Student: The target is L-rhamnose mutarotase from a Chloroflexota bacterium: MAMHSAGPYMLKEWNTSMQRIAFALPIKPDRVDEYRRTHAAVWEELQEENTRAGIRNFSVFLFGHHAIGYLECDDWDRAGAYLDASDVQARWQALHEDILDVDTASGLVPLEMLEPVFYQE

The starting minibinder is: ETEEEILERQLRTFLRQLKRSGFDVDDEEKRKKAAEEFRKAFKKNGGKKFSFFQLPYLVLIVKKKLR

Here is the predicted structure of the unmutated complex.
Amino acid sequence: MAMHSAGPYMLKEWNTSMQRIAFALPIKPDRVDEYRRTHAAVWEELQEENTRAGIRNFSVFLFGHHAIGYLECDDWDRAGAYLDASDVQARWQALHEDILDVDTASGLVPLEMLEPVFYQE
Amino acid sequence: ETEEEILERQLRTFLRQLKRSGFDVDDEEKRKKAAEEFRKAFKKNGGKKFSFFQLPYLVLIVKKKLR
Repeated sequence: MAMHSAGPYMLKEWNTSMQRIAFALPIKPDRVDEYRRTHAAVWEELQEENTRAGIRNFSVFLFGHHAIGYLECDDWDRAGAYLDASDVQARWQALHEDILDVDTASGLVPLEMLEPVFYQE
Repeated sequence: ETEEEILERQLRTFLRQLKRSGFDVDDEEKRKKAAEEFRKAFKKNGGKKFSFFQLPYLVLIVKKKLR
């Protein structure tokens, strides 16, 4: 593993295992306050599920009528598979069924994965 | 994993989530229409899998469209 062992930052292997994930999620313009309310009291059980999925440093920001999510994990596909099988996650998604804006005119999936363009430790 | 294998795996997940949401996937005609909508979306996504957070939203879109 010469590439991963090179230089003063010989811990590059641990850096390549950590993923930083960001997404944008449209909210119905008249339901932003409800989204704020549900996220002021996120279920402890859901937070535990996120932790079990390997998610760390999960933050959600509001920008107009969009939620901007940021999180870190070691394996995004595995985190997704875990949460896909979680009944807690399913109940949380159902709670937001009428809050999220799923009527996009573009035909795109409403949640947009954001492209990382800069990182500083 | 080939594009077809990804499609088939995600279609199964999509239909399972759609059933949990209350959509009648046991009705063959409704299931076929929902699968058709999923395949259209998958093709529009460049033949690539949907991320974990995207797939539940596609379920909601299709559920509303085919209600």

All structures here, and all gains or losses in binding, are computed rather than measured.

Would the swap F23Y hurt how this binder sticks to the target?

Tutor: No, likely no real effect. The binder's F23 sits in a loop, and neither it nor the tyrosine keeps steady contact with the target. The starting sequence remains the best design so far.

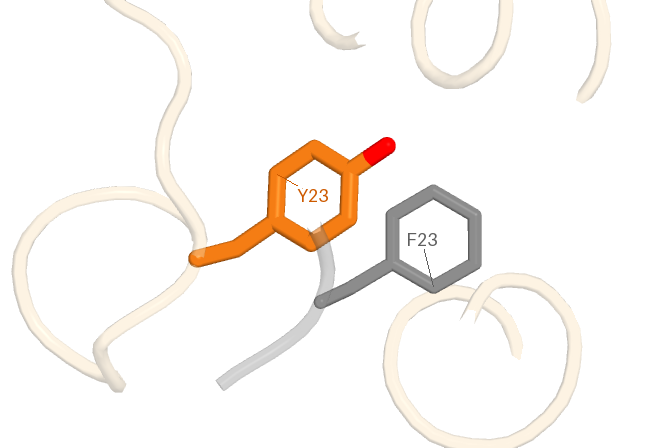
F23Y, with no target residue near enough to draw; close-ups show old side chains in gray, new ones in orange and target residues in blue. Here and below, any dashes link polar atoms that lie close in one sampled model; the text counts only contacts that most of the models share.

Student: Hypothetically, would K49V with Y57R make binding worse or better?

Tutor: Worse, by prediction, and the variant cannot be placed reliably. Valine cannot keep the loop's salt bridge to target D77. In binder helix 3, Y57 lies against the target's L25, L100, P110 and L111, a greasy patch that probably suits a ring better than a charge. Either swap could be responsible.

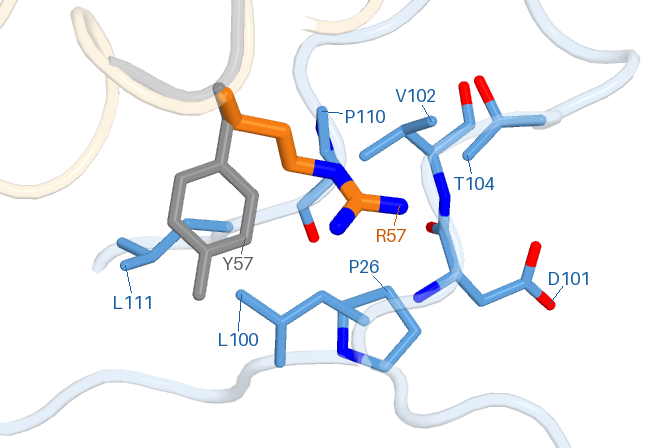
Y57R, laid onto the earlier pose, near target L100, P110 and L111.

Student: Do Q17R, D26E, K49P and L60I together make a better binder?

Tutor: No, it's predicted to be no different. In binder helix 1, R17 trades a hydrogen bond to target D84 for a salt bridge and also bonds to Q93. I60 keeps its contact with target E97 and adds L100 and V102, while binder position 26 stays out of contact. P49 gives up the bridge to D77, and the binder's F53 loses target F58. Gains and losses may cancel, and nothing is kept.

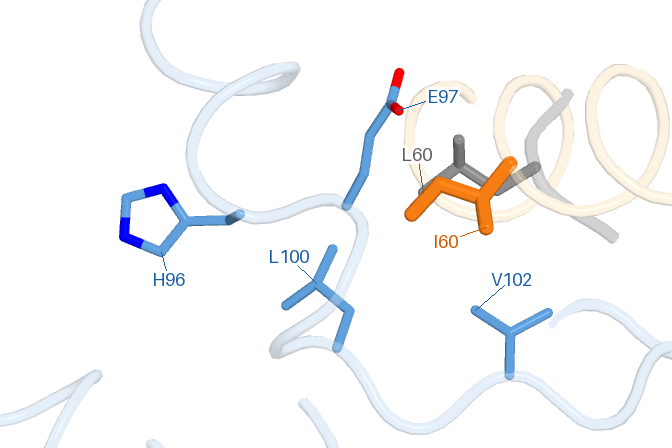
L60I beside target E97, L100 and V102.

Student: Verdict on S51T?

Tutor: Neutral in the prediction, so it is dropped. The binder's loop serine only grazes target W76 and M113, and threonine grazes just M113. Binder Y57 gains contact with target D101 and a hydrogen bond to the P26 backbone, without evident benefit.

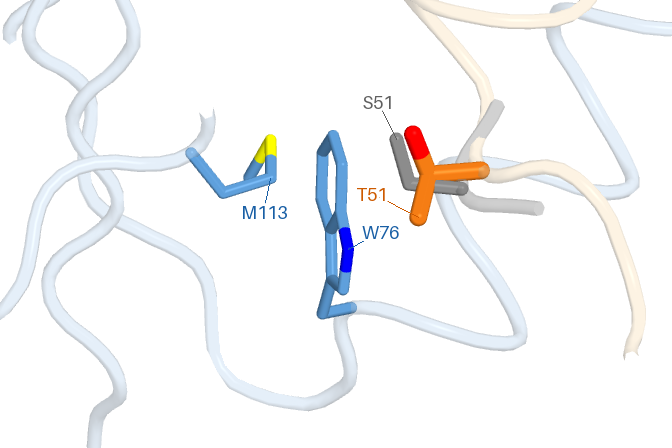
S51T beside target W76 and M113.

Student: True or false: the variant with T13I, S51D, Q54E and K63R binds less tightly than the best design so far.

Tutor: True, it's predicted to bind less tightly, and its placement is uncertain. In the starting binder, T13 and S51 make only glancing contact, Q54 rests on target V109 and bonds to the L111 backbone, and K63 pairs with target E97. Two new acids near a largely nonpolar surface might be costly, but no single swap can be blamed.

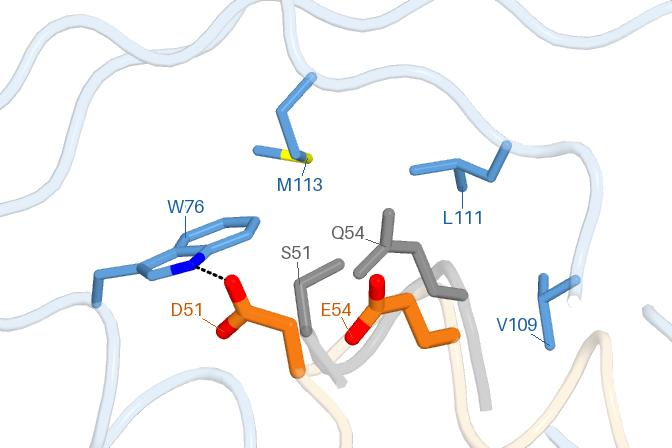
Q54E and S51D near target W76, V109, L111 and M113.

Student: Would R20K hurt binding?

Tutor: No, the prediction shows little effect. In binder helix 1, arginine's hydrogen bond to the target's D84 backbone gives way to a lysine salt bridge with D87, while binder K64 loses its bridge to target D103. It looks like an even exchange, and arginine stays.

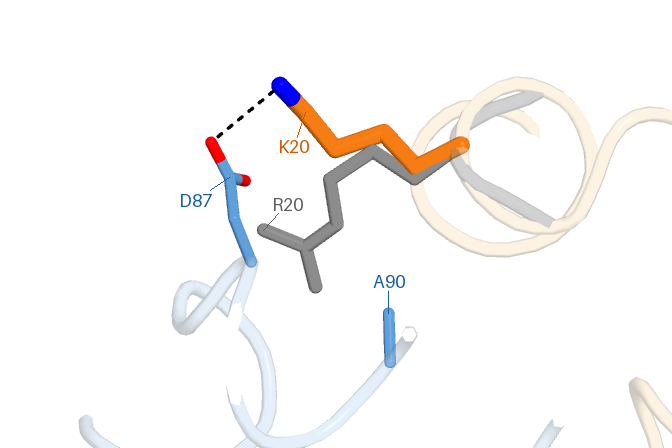
R20K near target D87 and A90, with the old binder laid onto the new pose.

Student: Would Q17V, R20E, F50W and F52I make it worse or better?

Tutor: Worse, as modelled, with no dependable pose. Binder Q17 and R20 both hydrogen-bond to target D84; valine's side chain cannot, and glutamate brings negative charge toward an acid. The binder's F50 leans on target V109, and F52 on G80, L83 and Q89, so both contacts face a change of shape too. The causes cannot be separated.

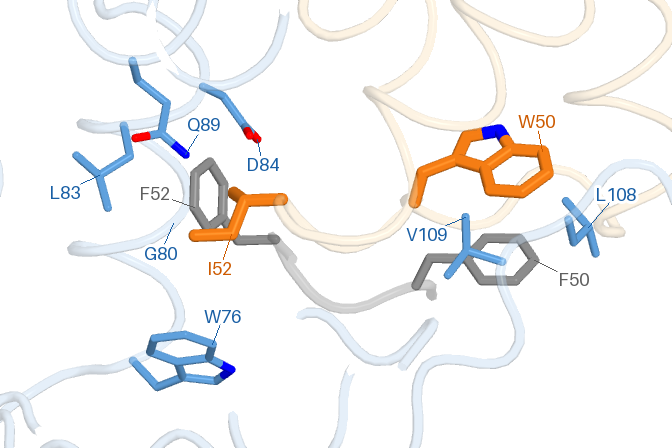
F52I and F50W near target G80, L83, Q89 and V109.

Student: Does K44E with F52E make a better binder?

Tutor: No, a worse one by prediction, again without a clear pose. K44, in binder helix 2, only brushes target G107. F52 is the likelier source of trouble, since glutamate replaces a ring lying on target G80 and L83 with a charge close to D84. That is an inference, as neither swap is tested alone.

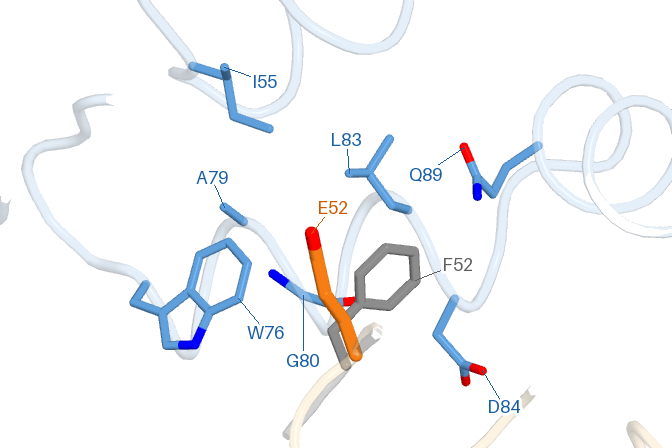
F52E, laid onto the earlier pose, near target G80, L83, D84 and Q89.

Student: Verdict on F53I with P56G?

Tutor: Beneficial, as predicted, and it becomes the best design so far. Both sit in binder helix 3. F53 nestles among target F23, F58, W76 and L111; isoleucine keeps F23 and W76 and reaches M113, which binder Q54 now meets too. Where proline rests against target Q93, glycine forms a backbone hydrogen bond to it. The smaller residues may let the helix settle closer, though they share the credit.

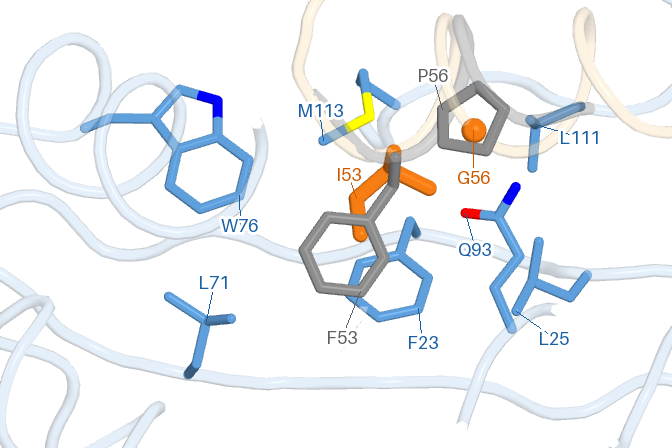
F53I and P56G among target F23, W76, Q93 and M113.

Student: True or false: the R20I variant binds less tightly than the best design so far.

Tutor: False; it's predicted to bind far more tightly, and the swap is carried forward. In this background, binder R20 bonds to the backbone of target D84 and A85, touches A85 and A90, and pairs with D87. Isoleucine instead fits against D87, A90 and R91. Binder R16 takes over the D87 salt bridge, and Q17 loses its D84 bond but gains A90. A compact hydrophobic side chain seems to cover this target helix better than arginine or lysine, with a neighbor supplying the charge.

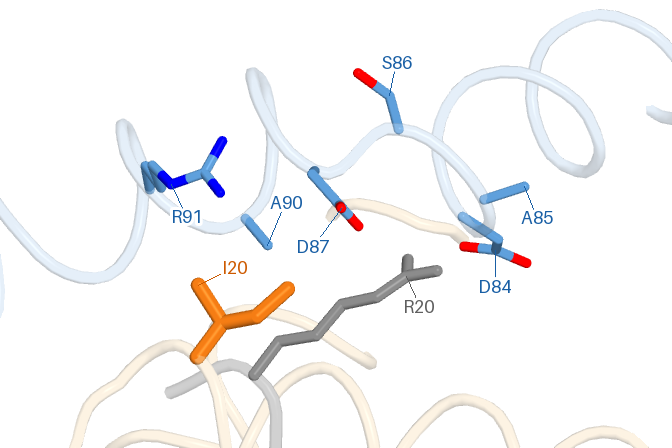
R20I beside target D84, D87, A90 and R91.

Student: Would K44L, S51N, I53L and Q54E together hurt binding?

Tutor: No, they should help, actually, and all four are kept. Binder L44 reaches target L108, where lysine has no steady partner. N51 shifts from target M113 to W76, and L53 holds F23 and W76 while exchanging L25 and M113 for L111. E54 loses the bond to the L111 backbone and makes only faint contact.

The binder's Y57 and I61 also gain target V109, and Y57 bonds to the P26 backbone, although K64 loses its D103 bridge. Added nonpolar contact may explain the gain. Q54E also appears in trial 5, so its own effect is unclear.

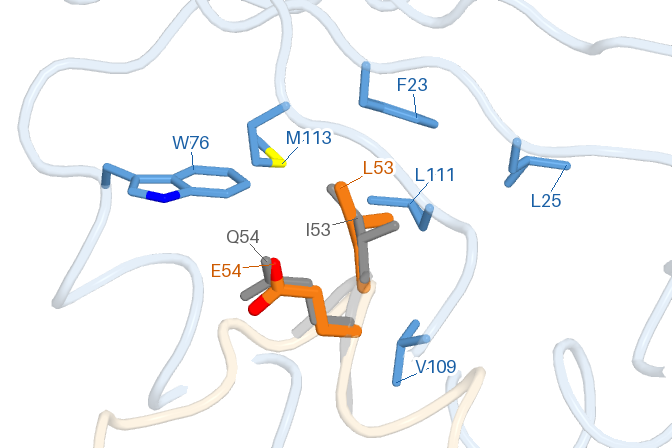
I53L and Q54E near target F23, W76, V109 and L111.

Student: Would N51L, E54A, Y57K and K63D make it worse or better?

Tutor: Far worse, by prediction, and no convincing pose emerges. Binder Y57 now spans the target's nonpolar patch and bonds to the backbone of P26 and D101, a role lysine is unlikely to fill. K63D puts an acid where a base pairs with target E97. Those are stronger suspects than altering N51, beside target W76, or the lightly engaged E54.

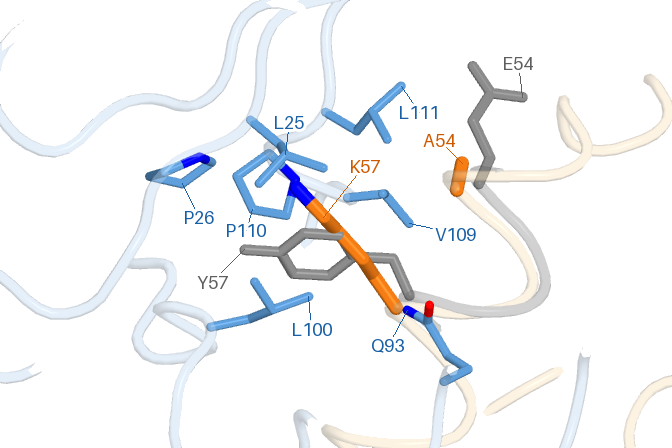
Y57K and E54A, laid onto the earlier pose, near target L25, P26, L100 and L111.

Student: Does R16Q with F52I make a better binder?

Tutor: No, it's predicted to be far worse. Uncharged Q16 loses the salt bridge and only skims target D87. I52 still meets target W76, G80 and L83 but trades Q89 for D84, and binder K49 loses its D77 bridge. The missing charge, the missing flat ring or both could account for it.

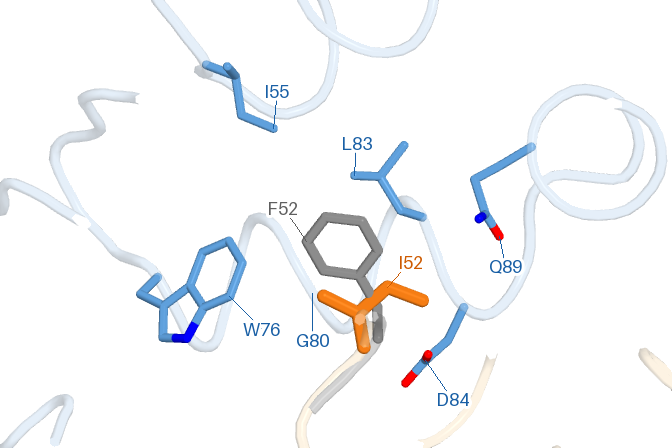
F52I among target W76, G80, L83, D84 and Q89.

Student: Verdict on L53N?

Tutor: Strongly detrimental in the prediction. Asparagine stays near target F23 and L111 but loses W76, and new contacts from binder K64 and K65 to target T104 do not compensate. This pocket accepts phenylalanine, isoleucine and leucine, so the likely cost is putting a polar amide in hydrophobic surroundings.

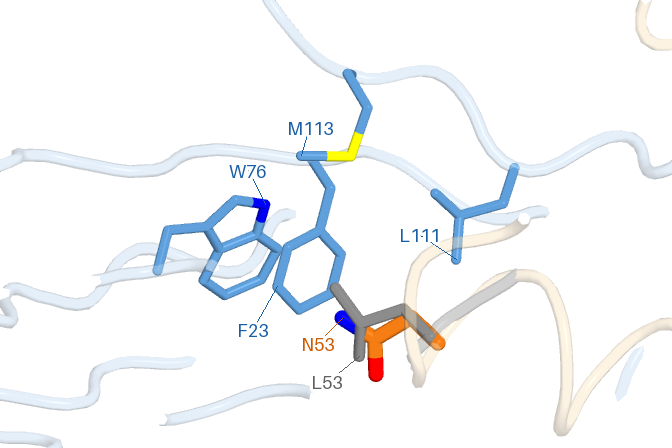
L53N among target F23, W76, L111 and M113.

Student: True or false: the L55F variant binds less tightly than the best design so far.

Tutor: True, it's predicted to bind far less tightly. Both side chains at this helix 3 position just brush target D84, so their direct contacts do not explain it. However, binder G56 loses its bond to target Q93 and Y57 loses contact with D101, while K64 and K65 reach T104. The larger ring may shift how the helix sits.

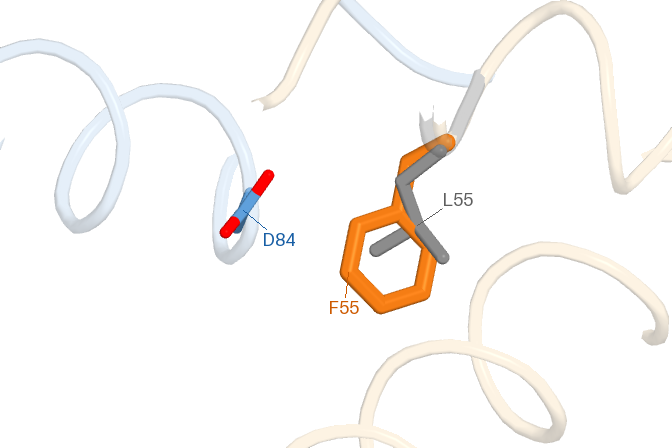
L55F beside target D84.

Student: Would I20F, K49N, G56L and Y57E hurt binding?

Tutor: Yes, they're predicted to hurt badly, leaving the pose unresolved. Phenylalanine may crowd binder I20's site by target A90, and asparagine cannot form K49's salt bridge to D77. Leucine adds bulk where the G56 backbone meets target Q93, and glutamate puts charge into Y57's nonpolar patch. Any of these could contribute.

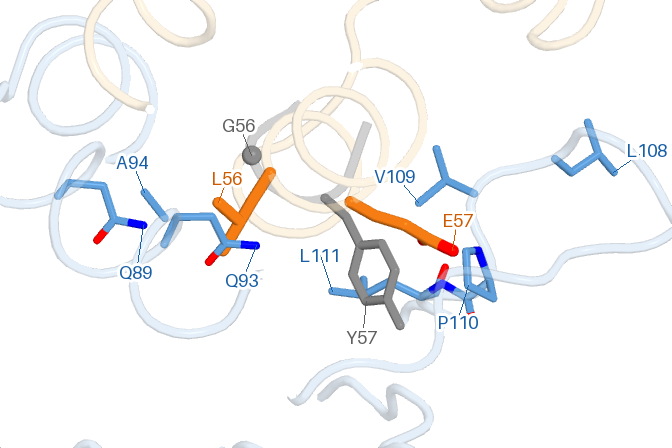
Y57E and G56L, laid onto the earlier pose, near target Q93, V109, P110 and L111.

Student: Would N51M, L55K, Y57V and L58I make it worse or better?

Tutor: Far worse, as computed, with no trustworthy placement. Valine is hydrophobic but lacks the reach and hydroxyl of binder Y57. The other swaps alter N51 by target W76, L58 by V109, and L55, already sensitive to phenylalanine, so tyrosine's share is unknown.

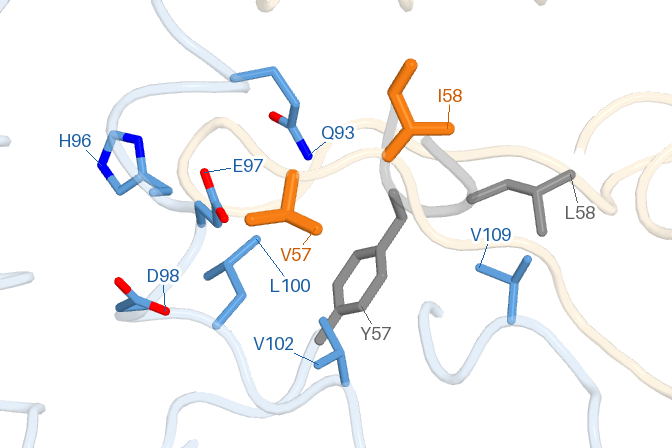
Y57V and L58I, laid onto the earlier pose, near target Q93, L100, V102 and V109.

Student: Which design is best overall?

Tutor: The one from trial 11, carrying R20I, K44L, S51N, F53L, Q54E and P56G. It is predicted to bind far better than the start, with a confidently modelled interface: ETEEEILERQLRTFLRQLKISGFDVDDEEKRKKAAEEFRKAFKLNGGKKFNFLELGYLVLIVKKKLR

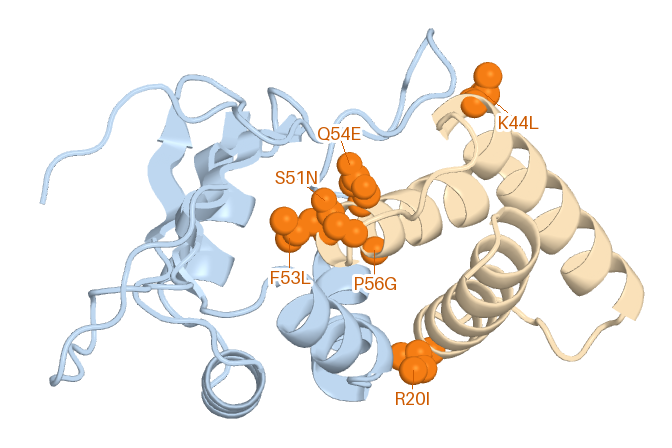
The final complex, with the target pale blue, the binder pale orange and side chains that differ from the start as orange spheres.

Student: What does this target want from a binder?

Tutor: The predictions favor a hydrophobic center supplied by binder helix 3: leucine or a similar residue at 53 against target F23, W76 and L111, phenylalanine at 52 over G80 and L83, and tyrosine at 57 across L25, L100 and P110. They also favor isoleucine at binder 20 by target A90. Glycine at 56 by target Q93 and leucine at 44 by L108 belong to improved designs, though neither is tested alone.

Around that center, binder R16, K49 and K63 pair with target D87, D77 and E97, although the K49 bridge can be lost when other contacts are gained.

The clearest things to avoid are a polar residue like asparagine at binder 53 and a bulky ring at 55. Every variant replacing F52 or Y57 is also predicted to bind worse, though always alongside other swaps.